# Substitutions in a minibinder against a DUF7683 domain

The binder covered a surface built from the target's strands, neighbouring loops and amino terminus, rich in aromatic side chains and dotted with acidic ones. The target was a DUF7683 domain-containing protein from Bacteroidota, and the binder had 70 residues. All structures and binding outcomes here came from computer prediction, not measurement.

Target sequence: MKRYTIENLLRVDKCILEFAKESEEFIREFRINEISLETLKTIFVSEPNDDELYLSYGINELQAETINKNLNTQIEFDFGKFEYYFQQYGEYKEIEKASL

Starting binder: NNSGNRRIPHMAIFLADRVDELKEKFPELSKEEILELAEKFLEKLIKKNRPFTKKHLDELLEVMEEAAKQ

Each candidate carried one substitution in the binder and was compared with the working design, the best up to that point.

## Lys54→Glu

For binding to the target, Lys54→Glu was predicted to be detrimental. Lysine, in the binder's third helix, had rested against target Glu47. Glutamate kept that contact but brought two negative charges together, so repulsion was the likely cost. Lysine stayed.

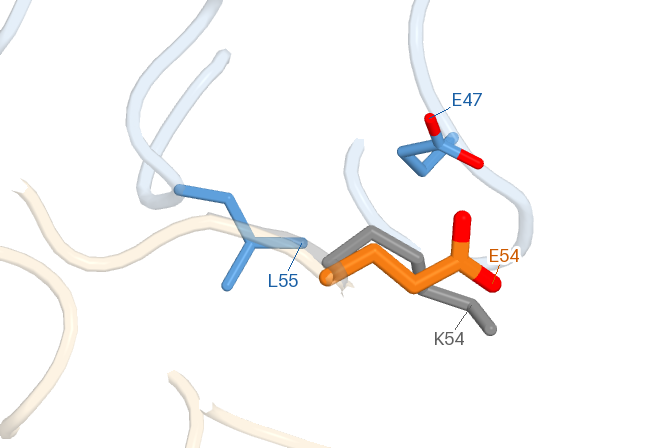
Lys54→Glu beside target Glu47 and Leu55, with the old side chain gray, the new one orange and target residues blue. Throughout, dashed lines are the polar contacts of just the one model drawn; the text counts only contacts that most of the models share.

## Glu39→Arg

Glu39→Arg was expected to leave the complex essentially unchanged. Both side chains lay against target Met1 from the binder's second helix, suggesting that this contact was indifferent to charge. Glutamate was retained.

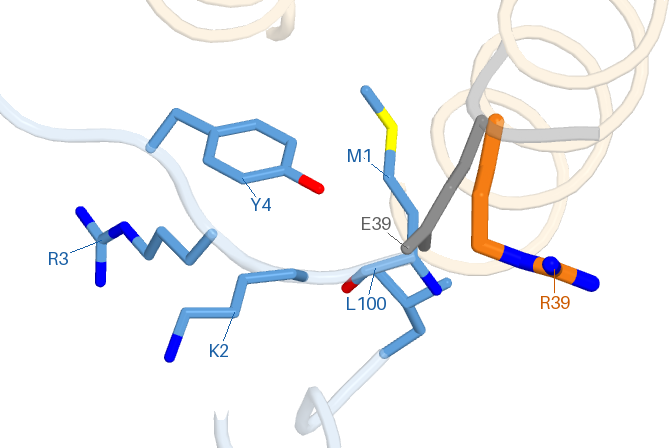
Glu39→Arg near target Met1, Lys2, Arg3 and Tyr4.

## Ile8→Gln

In the Ile8→Gln variant, the modelled interaction was preserved. Isoleucine, on the binder's strand, had touched target Tyr4 and Tyr92 and formed a backbone hydrogen bond with target Gly90. Glutamine kept all this and added a hydrogen bond to Tyr4, without evident benefit, and was not adopted.

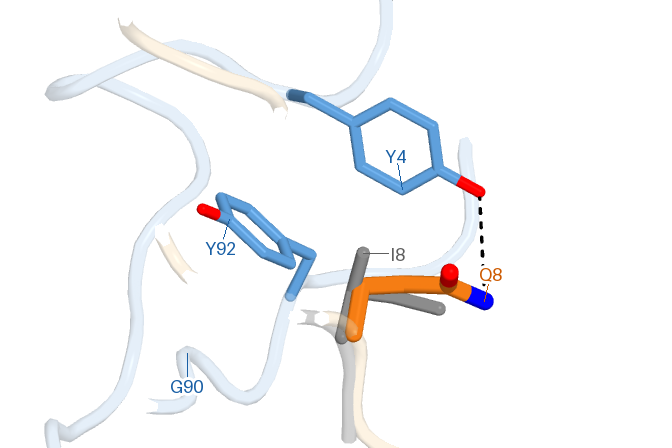
Ile8→Gln with target Tyr4, Gly90 and Tyr92.

## Phe52→Lys

Binding was evaluated for Phe52→Lys, which hurt it severely in the prediction. This loop phenylalanine had leaned on target Leu55 while its backbone hydrogen-bonded to target Ser56 and Gln87. Lysine lost these contacts and touched target Tyr85 instead, and the binder's Asn49, Arg50 and Thr53 also lost contacts. The loop had apparently been unseated, and the candidate was dropped.

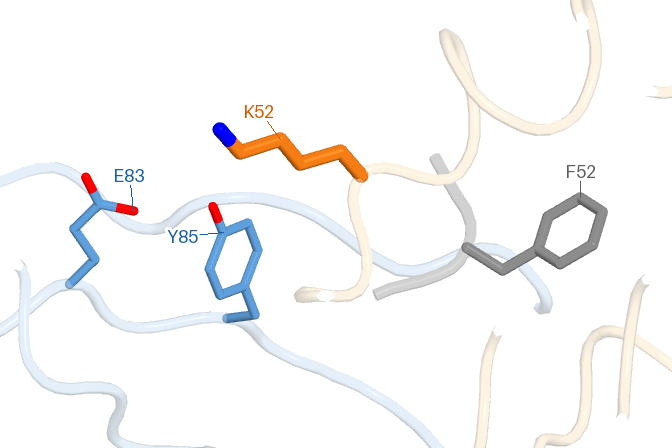
Phe52→Lys near target Glu83 and Tyr85, with the old binder overlaid on the new pose.

## Thr53→Arg

Thr53→Arg proved detrimental to computed binding. Threonine, in the same loop, had contacted target Ser56 and Tyr85. Arginine gained a hydrogen bond to Tyr85 but left Ser56, while binder Arg50 lost its hold on target Phe19 and the Glu24 backbone. The longer side chain probably disturbed the loop, and threonine remained.

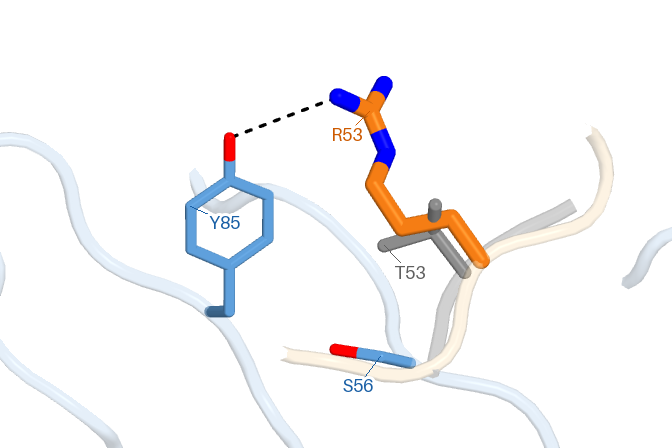
Thr53→Arg beside target Ser56 and Tyr85.

## Ile8→Lys

Ile8→Lys was expected to make little difference to the complex. Lysine preserved isoleucine's contacts with target Tyr4, Tyr92 and Gly90, plausibly helped by its hydrocarbon stem. Binder Arg6 gained a salt bridge to target Glu94, while binder Asn5 let go of target Glu91. The working design stood.

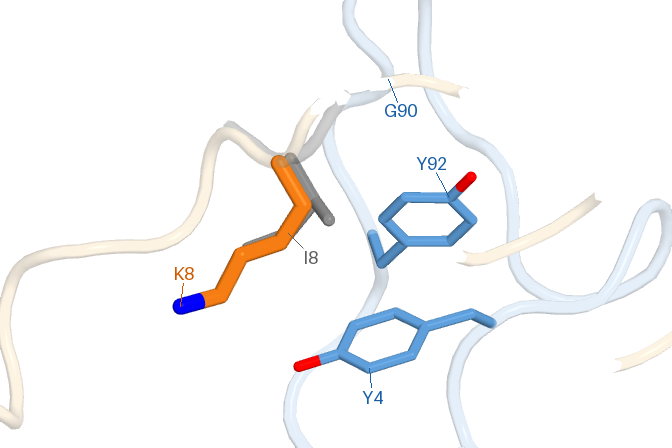
Ile8→Lys with target Tyr4, Gly90 and Tyr92.

## Ala16→Val

In the Ala16→Val variant, the predicted interaction was strengthened. Alanine, in the binder's first helix, had only grazed target Met1 and Tyr4, whereas valine packed against Met1. Filling that space apparently outweighed a lost hydrogen bond between binder Asn5 and target Glu91. This candidate became the working design.

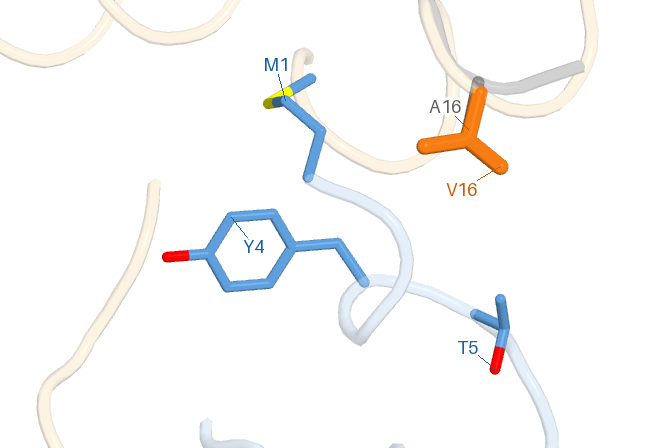
Ala16→Val near target Met1, Tyr4 and Thr5.

## Ile8→Val

Ile8→Val helped modelled binding and joined Val16 in the working design. Valine made the same contacts as isoleucine with target Tyr4, Tyr92 and Gly90, so these did not explain the gain. The shorter side chain may have let the strand settle differently: binder Gly4 and Asn5 gained hydrogen bonds to target Arg3 and Glu91, respectively, although some packing was lost elsewhere.

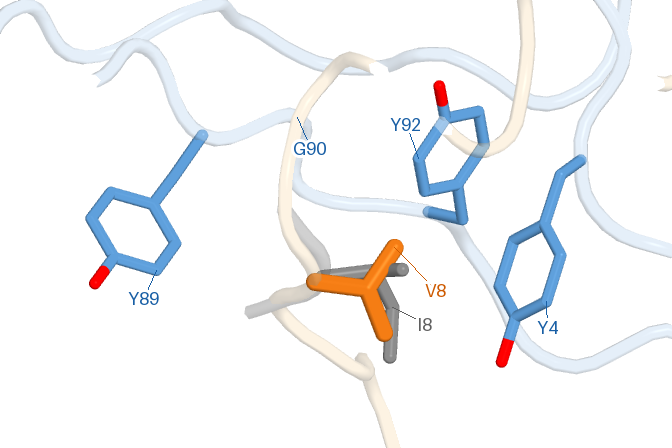
Ile8→Val with target Tyr4, Tyr89, Gly90 and Tyr92.

## His10→Met

For predicted binding, His10→Met was detrimental. Histidine, at the start of the binder's first helix, had nestled among target Val12, Tyr54, Gln88 and Tyr89, with a backbone hydrogen bond to Gln88. Methionine kept these contacts and also reached target Leu9. A flat ring perhaps fitted better than a flexible chain, and histidine was kept.

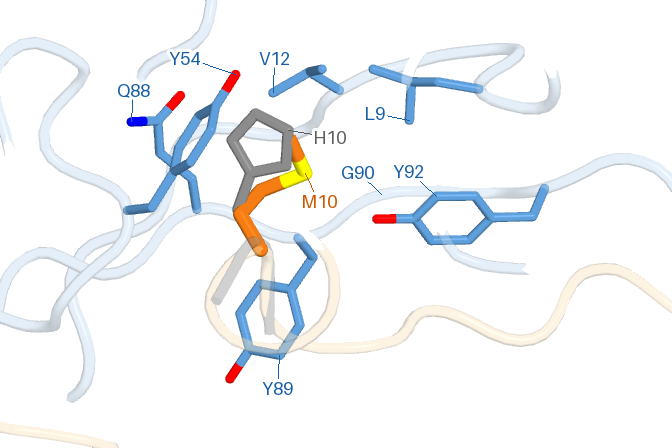
His10→Met among target Leu9, Val12, Tyr54, Gln88 and Tyr89.

## Asp17→Glu

Asp17→Glu was expected to leave the complex much as it was. Aspartate, in the first helix, had no lasting contact with the target, and the longer glutamate merely brushed target Tyr54. The position seemed peripheral and was left alone.

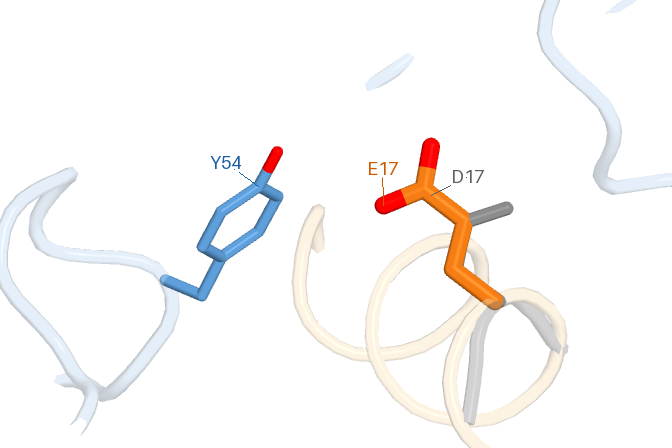
Asp17→Glu near target Tyr54.

## Pro51→Leu

In the Pro51→Leu variant, the computed interaction was weakened. The loop proline had sat against target Phe19 and Tyr85. Leucine additionally reached target Leu17 and Ser56, but binder Thr53 lost Tyr85. Proline restricts the backbone, which may have mattered more than extra packing, and it stayed.

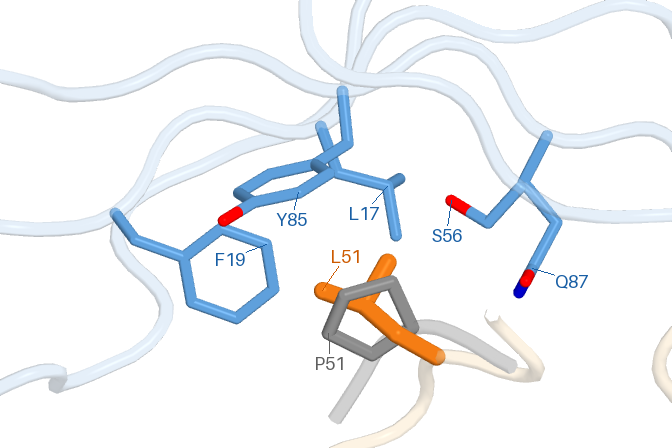
Pro51→Leu among target Leu17, Phe19, Ser56 and Tyr85.

## Phe52→Thr

Binding was modelled for Phe52→Thr, which neither helped nor hurt. In this working design, phenylalanine no longer packed on target Leu55. Threonine kept its backbone hydrogen bonds to target Ser56 and Gln87 and added a side-chain bond to Gln87. Since lysine had broken those backbone bonds, they seemed more important than the aromatic ring. Threonine was not carried forward.

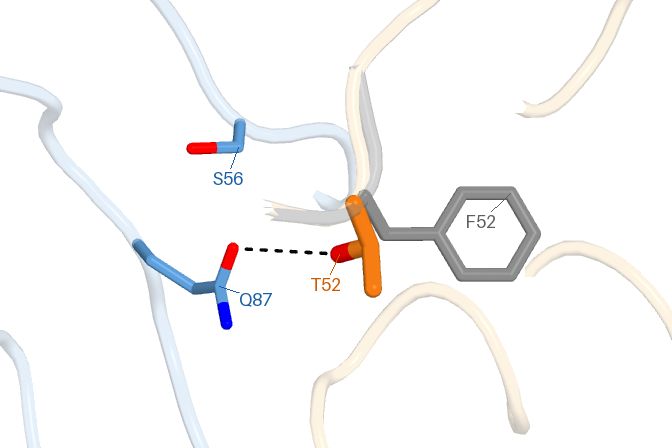
Phe52→Thr beside target Ser56 and Gln87.

## Asn5→Phe

For binding to the target, Asn5→Phe was predicted to be neutral. Asparagine, in the loop before the binder's strand, had touched target Leu10 and hydrogen-bonded to target Glu91. Phenylalanine kept only Leu10, suggesting that the hydrogen bond was dispensable. Asparagine remained.

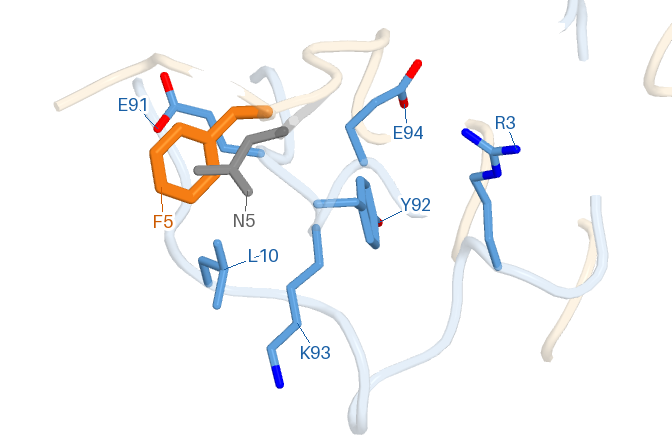
Asn5→Phe near target Leu10 and Glu91.

## Val16→Thr

Val16→Thr was expected to leave the complex about as stable. Valine had contacted target Met1 and Tyr4; threonine gave up Met1 but kept Tyr4 and hydrogen-bonded to its backbone. Their similar branched shapes may explain why either served. Valine was retained.

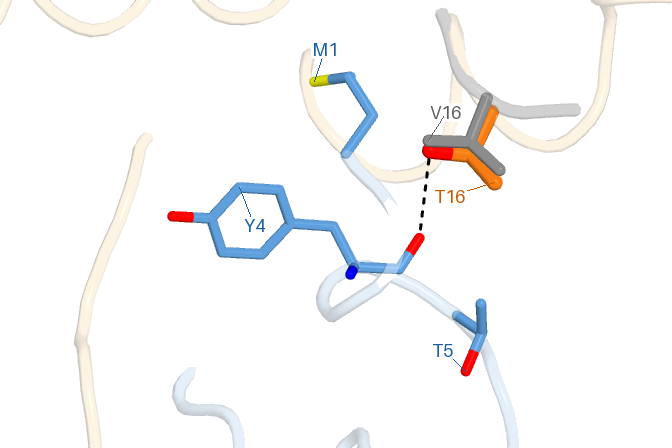
Val16→Thr near target Met1, Tyr4 and Thr5.

## Asn2→Tyr

In the Asn2→Tyr variant, the predicted interaction was preserved. Neither side chain on the binder's amino-terminal tail engaged the target consistently, so the added ring had no apparent partner. It was not adopted.

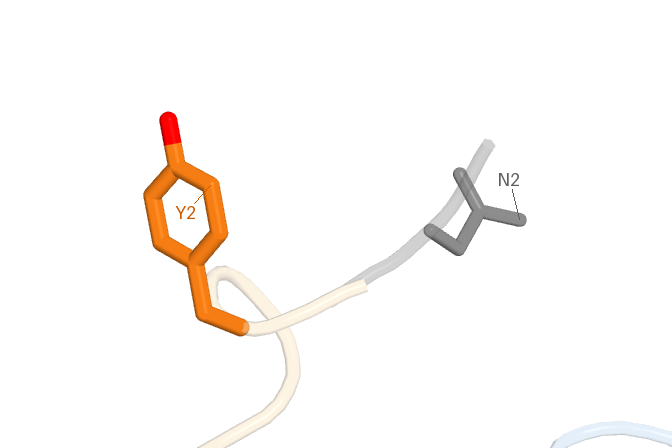
Asn2→Tyr, with the old binder overlaid on the new pose and no target residue close enough to show.

## Pro51→Ile

Pro51→Ile hurt binding in the model. Isoleucine kept proline's contacts with target Phe19 and Tyr85 and added target Gln87, while binder Pro9 lost target Tyr89. As with leucine, extra hydrophobic bulk seemed a poor exchange for proline's rigidity, and the candidate was set aside.

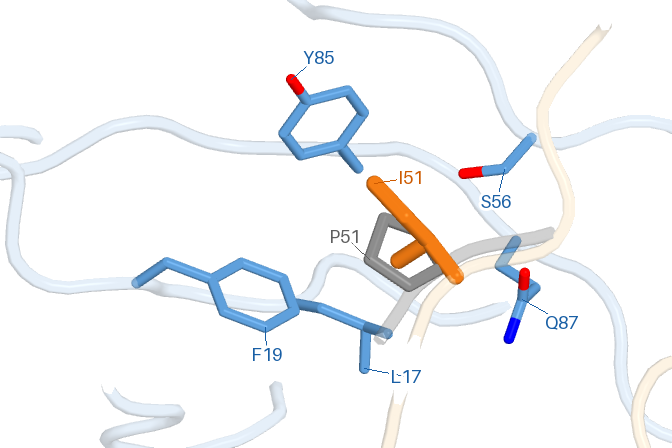
Pro51→Ile among target Phe19, Tyr85 and Gln87.

## His10→Asn

His10→Asn was strongly detrimental to predicted binding. Asparagine lost histidine's contact with target Val12, though it kept the others and formed new hydrogen bonds to target Tyr92 and the Gly90 backbone. It fared worse than methionine, suggesting that this site needed to be filled as well as matched in shape. Histidine stayed.

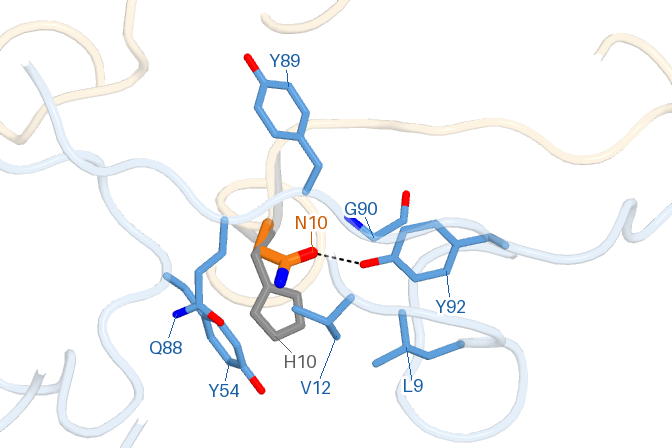
His10→Asn among target Val12, Tyr54, Gln88, Gly90 and Tyr92.

## Pro51→Glu

Pro51→Glu was expected to weaken the complex greatly and was not kept. Glutamate still touched target Phe19 and Tyr85, and also reached target Ser56. Besides removing proline's constraint, it placed a negative charge against aromatic rings, which may explain why it cost more than leucine or isoleucine.

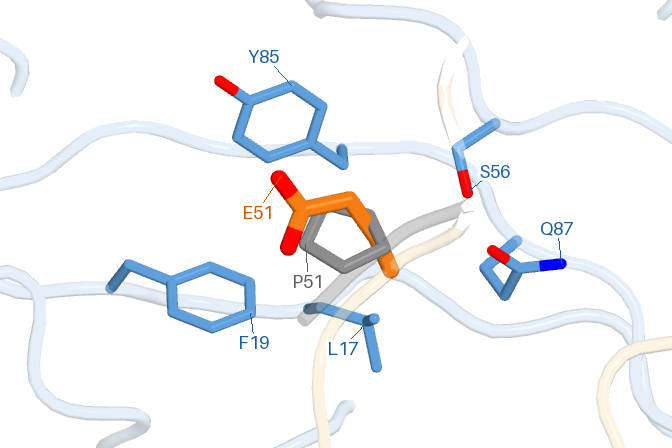
Pro51→Glu among target Phe19, Ser56 and Tyr85.

## The resulting design

The best design overall carried Ala16→Val and Ile8→Val. It was predicted to bind far better than the starting design, with a confidently modelled interface.

Final binder: NNSGNRRVPHMAIFLVDRVDELKEKFPELSKEEILELAEKFLEKLIKKNRPFTKKHLDELLEVMEEAAKQ

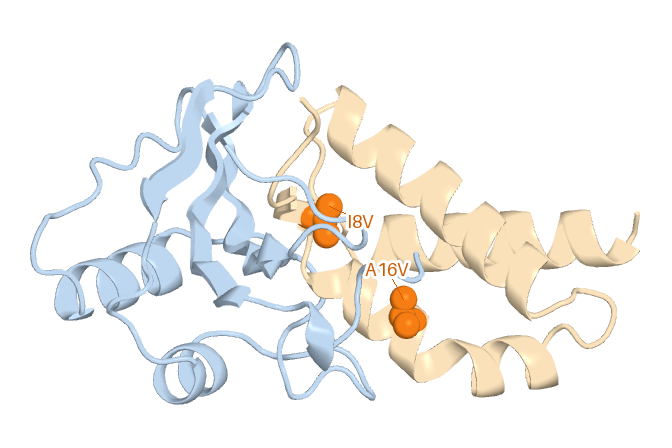
The final complex, with the target pale blue, the binder pale orange and the substituted side chains as orange spheres.

## What this target wants from a binder

The predictions favored two anchoring regions. In the first, the binder's strand and first helix made backbone hydrogen bonds to target Gln88, Gly90 and Tyr92, and binder Arg7 formed salt bridges with target Asp13 and Glu29. Valine did best at binder position 8, although long polar residues matched isoleucine. Position 10 preferred histidine to methionine and especially to asparagine. Position 16 suited a small branched side chain, valine or threonine, beside target Met1 and Tyr4.

In the second, a binder loop lay across target Phe19, Ser56, Tyr85 and Gln87. The predictions favored proline at binder position 51, phenylalanine or threonine at 52 with the backbone bonds intact, threonine at 53 and lysine at 54. Binder positions 2, 5, 17 and 39 tolerated the substitutions tried.

The predictions argued against replacing binder Pro51 or His10, putting long charged side chains at positions 51 to 53, or setting an acid beside target Glu47. Added contacts often brought no predicted gain, and the improvements came from modest adjustments in side-chain size.